# Design review: an antibody Fv against an anti-sigma factor antagonist

The target is an anti-sigma factor antagonist from Bacteroidota.

Target sequence: MAFEQHISELSGFPCFSWSGNLLEKNQINETLLKAEHYAAEGKTKWMFNLTALQHLNSSGLNALIQLLTKARNAGGEAVLFGLNTRTREILTMTKLVSIFKVVDCAEDAVEFLNSN

Starting Fv, with VH and VL each numbered sequentially: VH: QVQLQQSGAELVKPGASVKISCKASGYTFTDYFMNWVKQRPGKGLEWIGQILPWVDKTNYNGKFKGKATLTADKSSSTAYMQFSSLTSEDSAVYFCARFDLGDLGGLDYWGQGTTLTVSS VL: DIQMTQTTSSLSASLGDRVSISCRASQDISKAVNWYQQKPDGTVKLLIHYTSYLHSGVPSRFSGSGFGTDYSLTITNLEQEDIATYFCQQSYKLPSTFGAGTKLEIK

Backbone model:
């Protein structure tokens, strides 16, 4: 269950698709480097596709916070989709859902990024 | 490995304040909610509240709002719980416990507990 | 607040037995139930999270099940080290709440 990243673009927005287990911050070092490259090009609105992510812990969620912060510090935004139902419930319960922009599917993510 | 080391037992008088510490090691302290749990004989376990140091987010059980204050020192990887206006009802064992926000949840590692005795 | 009820406060069983400990929530909690073991020396460990997922390092003779409002922890092939108090906890809504505990003794 190795962590893997696939990078694509949807409707002009970078999309980081993750699979496997995200349990340690250093697993996203490649994502961070690519995100910095996109920010330098003026592309600061990012999508994260978590549909194929099997397990995610607090370290993985904090890695997402770092990427969200990087997008917002560059004047952009990050949006997540494919987050499993249980993790969404935990974020709601702990009152952290407002820190993350979570939507149900890629189409909703594109709509959000076009309007914001 | 993950360890949560709590400060030692406290014996205090009614009306006093006390601050209990929980030093974390073996993981990135700021990534996880630190939770606090009260245990009195016959009352079971009561959740007091939680703090996430990375974003300085706190959530409290309404029963303990105004009674307990949760803080964290990122540089020392230490969480604190301060009680004010102590009464005999506050005599208990207090645990810190780490909450994993991940897809399964749960208080996955616990401190050894700190006994607080409030007596005149 | 969501009340978690463990109606059995103590339970006595023999080595090698199978026991089940029940926990009932005052409302549907969407399987957000965790189980903890507290040894006589006071140390607390997570056994099961999210109804049925075994925490790392926990023996496979522990298992959990349930849905809606009714949940249980099952221990098979009881061993001496299983002498403890077992607590359920809901992590569905704040404040998180615990059952009163079930003390297991080996006769």
């Amino acid at each position: 269950m190795a962590f893997e990243q696939h990078i694509s673009e949807l409707s002009g927005f970078p999309c980081f698709s993750w699979s496997g287990n995200l349990l340690e911050k250093n697993q996203i070092n490649e994502t961070l480097l690519k995100a910095e490259h996109y920010a330098a090009e003026g592309k600061t609105k990012w999508m994260f596709n978590l549909t194929a992510l099997q397990h995610l812990n607090s370290s993985g969620l904090n890695a997402l916070i770092q990427l969200l912060t990087k997008a917002r510090n560059a004047g952009g935004e990050a949006v997540l989709f494919g987050l499993n139902t249980r993790t969404r419930e935990i974020l709601t319960m702990t009152k952290l859902v407002s820190i993350f922009k979570v939507v149900d599917c890629a189409e909703d993510a594109v709509e959000f990024l076009n309007s914001n | 490995q993950v360890q949560l080391q709590q400060s030692g037992a406290e014996l205090v008088k009614p009306g006093a304040s006390v601050k209990i510490s929980c030093k974390a090691s073996g993981y990135t302290f700021t990534d996880y909610f630190m939770n606090w749990v009260k245990q009195r004989p016959g009352k079971g376990l009561e959740w007091i509240g939680q703090i996430l140091p990375w974003v300085d987010k706190t959530n409290y059980n309404g029963k303990f709002k105004g009674k307990a204050t949760l803080t964290a020192d990122k540089s020392s990887s230490t969480a604190y719980m301060q009680f004010s206006s102590l009464t005999s009802e506050d005599s208990a064992v207090y645990f810190c416990a780490r909450f994993d926000l991940g897809d399964l949840g749960g208080l996955d590692y616990w401190g050894q507990g700190t006994t607080l005795t409030v007596s005149s | 607040d969501i009340q978690m009820t463990q109606t059995t406060s103590s339970l006595s069983a023999s080595l090698g037995d199978r026991v089940s400990i029940s926990c009932r929530a005052s409302q549907d909690i969407s399987k957000a139930v965790n189980w903890y073991q507290q040894k006589p020396d006071g140390t607390v460990k997570l056994l099961i999270h999210y109804t049925s997922y075994l925490h790392s390092g926990v023996p496979s003779r522990f298992s959990g099940s349930g849905f809606g409002t009714d949940y249980s922890l099952t221990i098979t092939n009881l061993e001496q080290e299983d002498i403890a108090t077992y607590f359920c906890q809901q992590s569905y809504k704040l404040p998180s709440t615990f059952g009163a505990g079930t003390k297991l003794e080996i006769k």

Every structure and outcome here is a computed view of the interface, not a laboratory measurement.

## The VH loops and their VL neighbours

The first mutant combines VH L52I, VH F99L and VL K93H. The original residues lie against target L96, against I90 and just within reach of M93, respectively. These edits are predicted to weaken binding greatly, so the starting design remains the baseline. No reliable pose emerges. Lost aromatic packing on I90 is one possible cause.

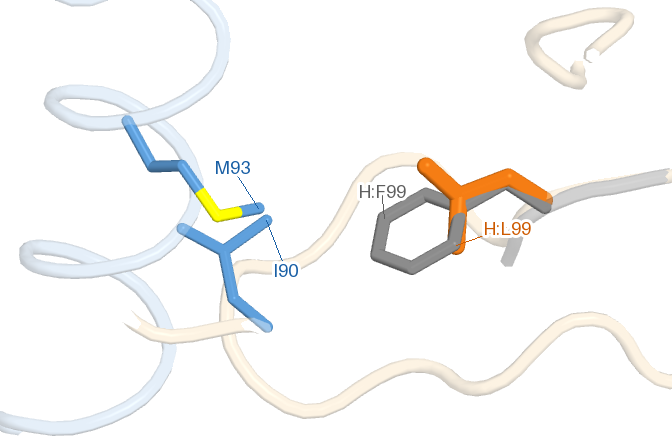
VH F99L, laid onto the earlier pose near target I90 and M93, with the old side chain gray, the new one orange and target residues blue. Only one of the repeated predictions is pictured each time, with dashes for its possible hydrogen bonds; the text counts only contacts that most of the models share.

Next come VH Y32I, VH L101N and VL Y92F. VH Y32 touches target S58, and VL Y92 grazes target M93. VH L101 contacts target S58, L61, I90, T94 and L96. Placed in the baseline, the edits shift predicted binding very unfavorably and are dropped. The pose is uncertain, but a polar asparagine plausibly suits that largely hydrophobic patch poorly.

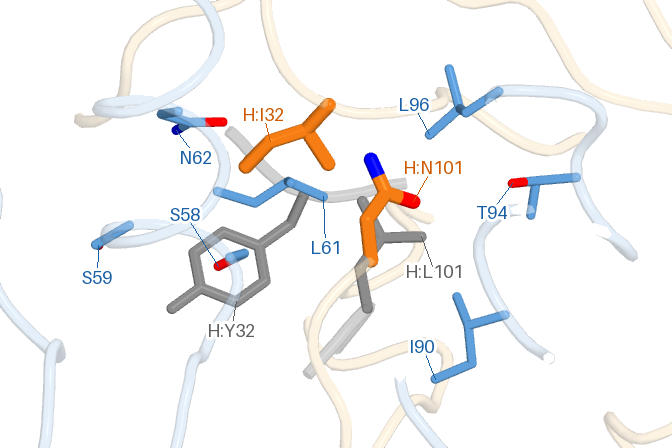
VH L101N and Y32I, with target S58, L61, I90 and L96.

VH Y32I, beside target S58, returns with VH W54S, which removes a ring lying on target N62, I65 and Q66. The pair may leave the binder about equally potent in prediction, and the baseline stays. VH I32 still touches S58, and VH S54 hydrogen-bonds to N62, perhaps offsetting the lost packing.

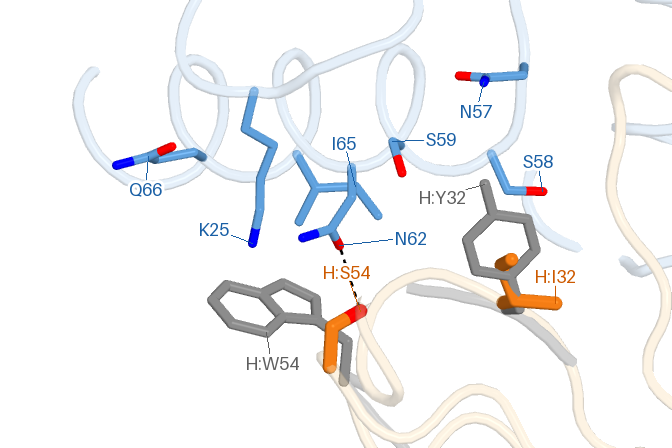
VH W54S and Y32I, with target S58, N62, I65 and Q66.

VH K57R and F99N replace a lysine resting on target K95 and L96 and the ring on target I90. They make the modelled binder bind far worse, with no dependable pose, and are discarded. Both mutants lacking VH F99 fare badly, which suggests that the ring matters, though neither isolates it.

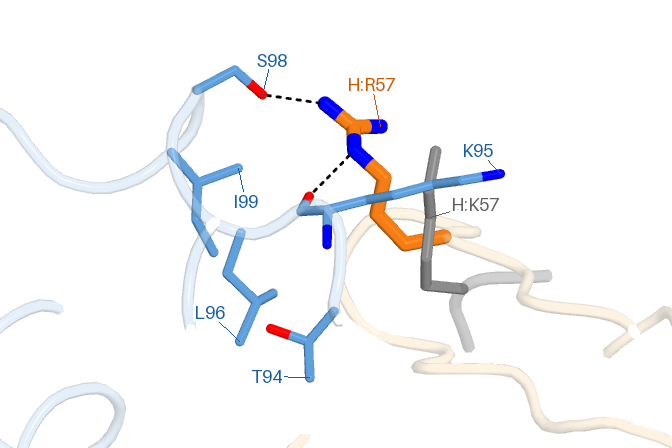
VH K57R, with target K95, L96 and I99.

## CDR-H2 and the surface around target I65 and L96

VH W54T, V55I and K57F change three close neighbours. The tryptophan covers target N62, I65 and Q66, the valine meets I99, and the lysine lies along K95 and L96. Swapping them in gives a stronger predicted binder, which becomes the baseline.

VH T54 hydrogen-bonds to target N62, VH I55 sits against I65, and VH F57 spans K95, L96 and I99, while VH L52 loosens from L96. The set probably works by matching a hydroxyl to the asparagine and nonpolar side chains to the hydrophobic surface, but no single edit can take the credit.

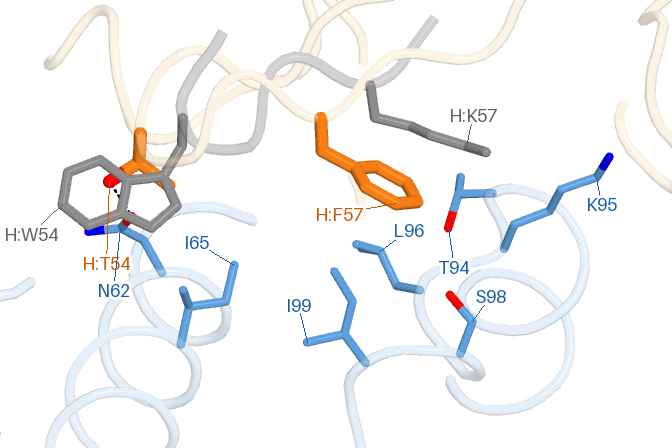
VH K57F and W54T, with target N62, K95, L96 and I99.

## CDR-L3 and target M93 to K95

VH L52M, VL Y92T and VL L94M follow. VH L52 now only brushes target I65 and L96, VL Y92 grazes target M93, and VL L94 rests on M93 and K95. The predicted effect is roughly neutral, and the edits are not kept. VL M94 contacts target T94 and K95. The other two positions stay marginal, which may explain their tolerance.

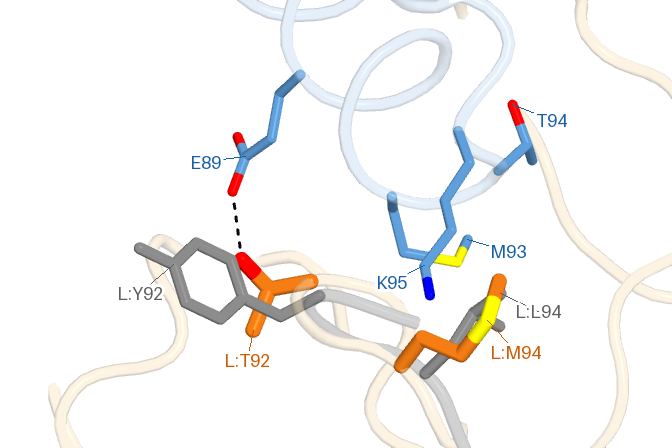
VL L94M and Y92T, with target M93, T94 and K95.

VL S91E, K93S and L94Y replace two residues skimming target M93 and the leucine on target M93 and K95. These edits are predicted to weaken binding and are set aside. VL E91 touches M93 and bonds through its backbone to target R86, while VL Y94 keeps only K95. These contacts do not clearly explain the decline.

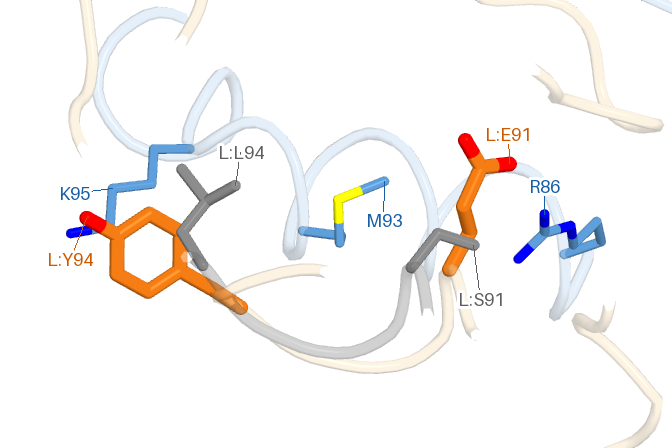
VL L94Y and S91E, with target R86, M93 and K95.

## CDR-H3, nearby loops and target R86 to K95

VH G102D is paired with VL A32I. The glycine lightly touches target L56, N57, S58 and I90, and the alanine has no steady partner. Placed in the baseline, the pair shifts predicted binding favorably, and both edits carry forward.

VH D102 makes no lasting contact, and VL I32 only grazes target E89 and M93. Nearby, VH D103 gains a salt bridge to target R86, while VL Y50 leaves R86 and VH D100 loses its hydrogen bonds to target S58. The benefit may therefore be indirect, through a rearranged CDR-H3.

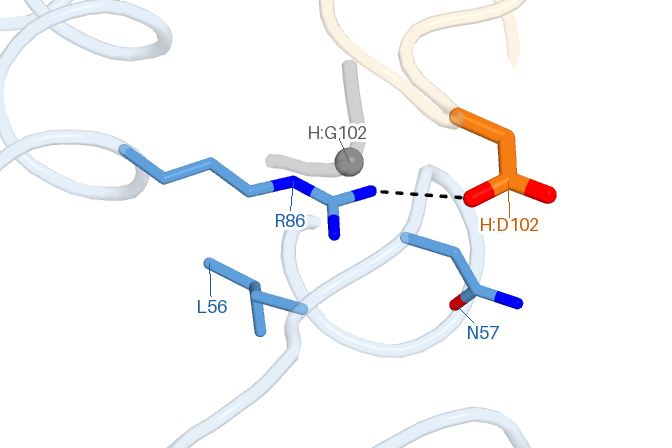
VH G102D, with target L56, N57 and R86.

VH T54L, N59L and L104Y come next. The threonine hydrogen-bonds to target N62, the asparagine to the backbone of target T94, and the leucine lies on target R86 and I90. The edits are expected to render the binder less potent and are dropped. The pose shifts, neither new leucine keeps the hydrogen bond, and VH Y104 merely brushes target M93. Lost polar contacts and lost packing could both contribute.

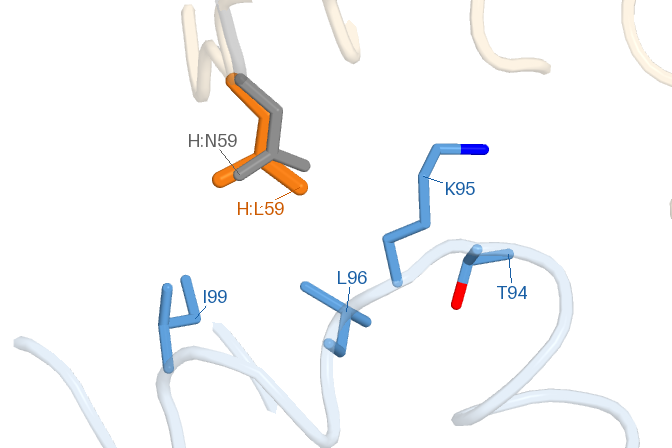
VH N59L, with the old binder laid onto the new pose near target T94, K95 and I99.

VH N59Y and L104I revisit two of those sites, the bond to target T94 and the packing on target R86 and I90. They make the modelled binder bind worse, so the baseline holds. VH Y59 touches target K95 without bonding to T94, although VH Q50 picks up that bond. VH I104 keeps R86 but trades I90 for target E89 and M93. The substitute contacts apparently fit less well.

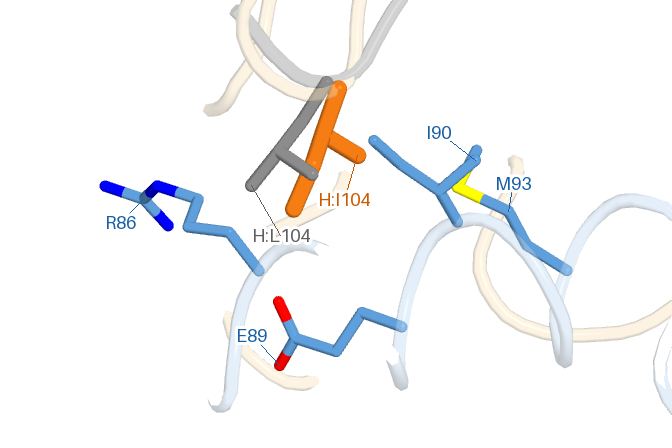
VH L104I, with target R86, E89, I90 and M93.

## CDR-H1, CDR-H2 and the helix carrying target N62

VH T54M, VH F57L and VL S30E alter, respectively, the bond to target N62, the ring across target K95, L96 and I99, and a faint contact with target E89. Swapping them in leaves a much weaker predicted binder, which is discarded. Without a trustworthy pose, the causes are conjecture: a lost hydroxyl, reduced packing, or repulsion from E89.

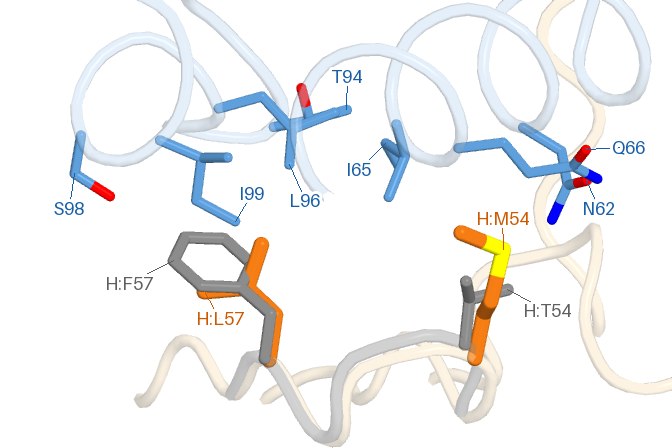
VH F57L and T54M, with target N62, I65, L96 and I99.

VH D31F and I55Y replace an aspartate that pairs with target K25 and hydrogen-bonds to S59, and an isoleucine on target I65. The predicted effect is strongly unfavorable, and neither edit is kept. VH F31 still touches K25, S59 and N62 but makes neither polar interaction. VH Y55 retains I65 and bonds to the backbone of target Q66. Losing the charge pair is a likely cost, though the tyrosine's bulk may add to it.

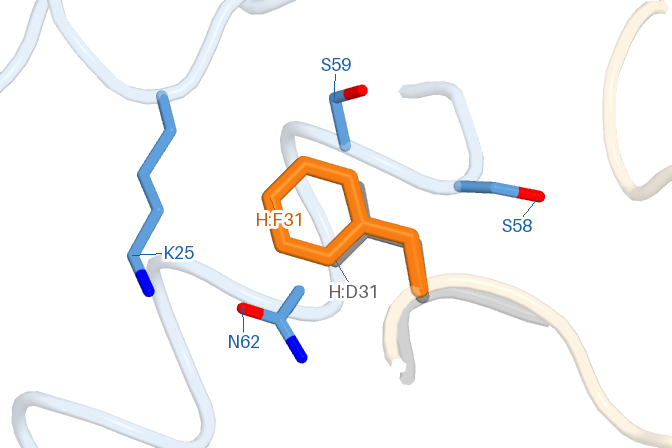
VH D31F, with target K25, S59 and N62.

VH D31L and T54H change the same partner of target K25 and S59, along with the threonine on target N62. These edits are predicted to weaken binding, and the baseline stands. Both new residues bond to N62, the leucine through its backbone, but the salt bridge is gone and VH L101 loses its backbone bond to target S58. The missing aspartate is again a plausible cause.

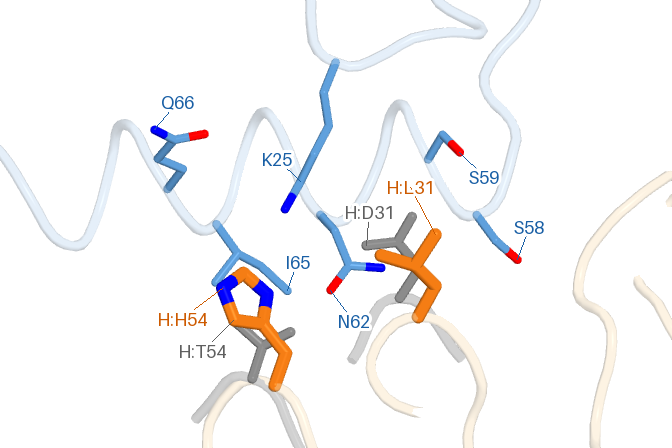
VH D31L and T54H, with target K25, S59, N62 and I65.

## The VL edge and the central VH contacts

VH D103E, VL Y92H and VL L94G act on the salt bridge to target R86, a light touch on target E89 and M93, and packing against target K95. Placed in the baseline, they shift predicted binding unfavorably and are dropped. VH E103 keeps the bridge, VL H92 hydrogen-bonds to E89, and the VL G94 backbone bonds to K95. The new bonds may not repay the loss of the leucine side chain.

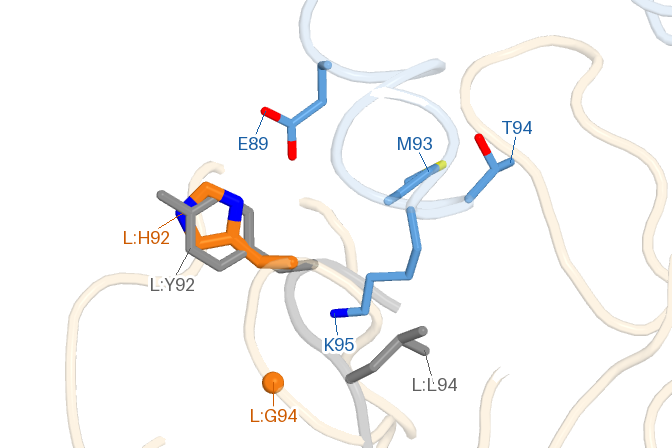
VL L94G and Y92H, with target E89, M93 and K95.

VH Y32F and VL L94I are conservative edits to residues touching target S58 and K95. They may leave predicted potency about equal, and the baseline is retained. Both contacts persist, and VH D100 regains a hydrogen bond to S58. The tyrosine hydroxyl and the leucine's exact branching appear dispensable.

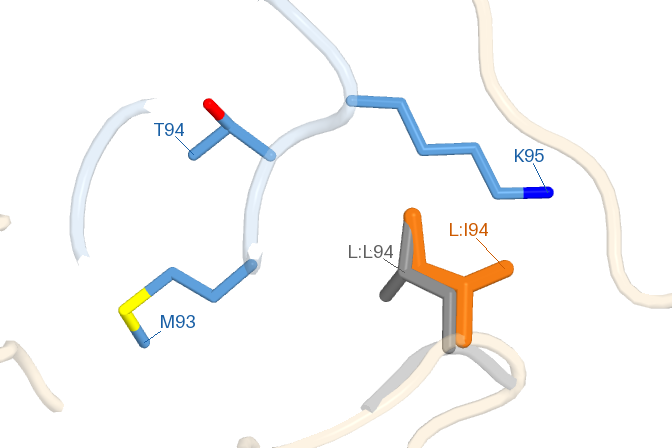
VL L94I, with target M93, T94 and K95.

VH T54Y and L101N replace the threonine bonded to target N62 and the leucine on target S58, L61 and I90. They make the modelled binder bind worse and are not adopted. VH Y54 reaches target I65 and Q66 but gives up N62. VH N101 adds hydrogen bonds to S58 but loses L61. Extra polar bonds seemingly fail to compensate for the contacts surrendered.

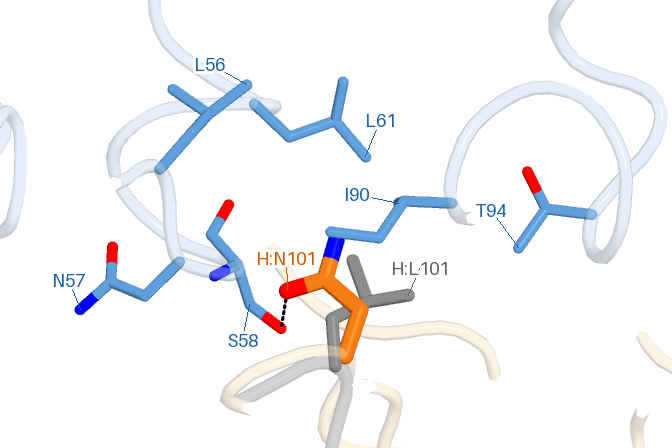
VH L101N, with target S58, L61 and I90.

VH F57L and VL Y92F change the ring on target K95, L96 and I99 and a tyrosine skimming target E89 and M93. Swapping them in leaves a weaker predicted binder, so the baseline stays. VH L57 keeps L96 and I99 but misses K95, and VH F33 loses L96. A leucine probably covers this surface less fully, although the VL edit could contribute.

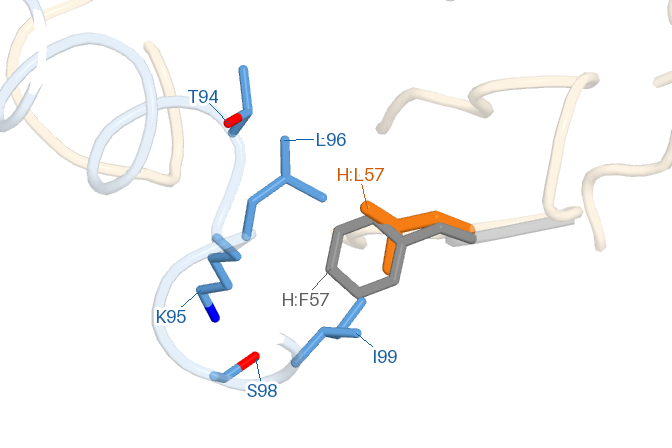
VH F57L, with target K95, L96 and I99.

## The whole interface

The best design carries VH W54T, V55I, K57F and G102D with VL A32I. It is predicted to bind far better than the start, and its interface is modelled with confidence.

Its sequence: VH: QVQLQQSGAELVKPGASVKISCKASGYTFTDYFMNWVKQRPGKGLEWIGQILPTIDFTNYNGKFKGKATLTADKSSSTAYMQFSSLTSEDSAVYFCARFDLDDLGGLDYWGQGTTLTVSS VL: DIQMTQTTSSLSASLGDRVSISCRASQDISKIVNWYQQKPDGTVKLLIHYTSYLHSGVPSRFSGSGFGTDYSLTITNLEQEDIATYFCQQSYKLPSTFGAGTKLEIK

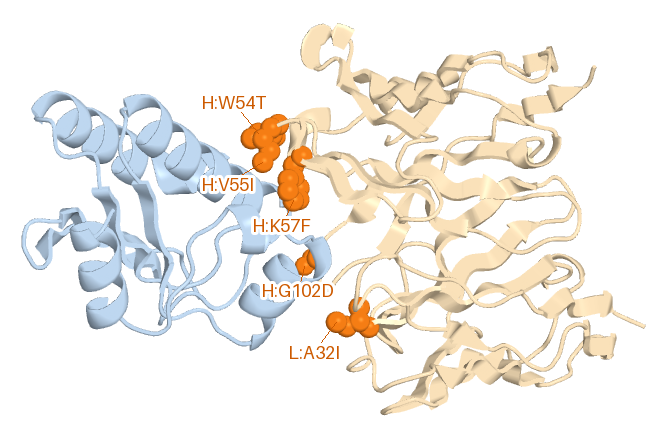
The final complex, with the target pale blue, the binder pale orange and the side chains that differ from the start as orange spheres.

The predictions favor an interface carried mainly by VH, with nonpolar side chains on the target's hydrophobic surface: VH F57 across K95, L96 and I99, VH F33 on T94 and L96, VH I55 on I65, VH L101 on L61 and I90, and VH L104 on R86 and I90.

Around that core they favor specific polar partners. Acids at VH 31 and 103 meet target K25 and R86, a small hydroxyl side chain at VH 54 meets target N62, and VH N59 bonds to the backbone of target T94. VH D102 and VL I32 are favored as a pair, despite little direct contact. There is some latitude at VH 32, which accepts isoleucine or phenylalanine, and at VL 94, which accepts methionine or isoleucine.

The predictions disfavor mutants with a hydrophobic residue at VH 31 or 59, a larger residue replacing VH T54, leucine at VH 57, asparagine at VH 101, loss of the VH F99 ring, or glycine or tyrosine at VL 94. Every mutant combines edits, so each of these single-position preferences remains an inference.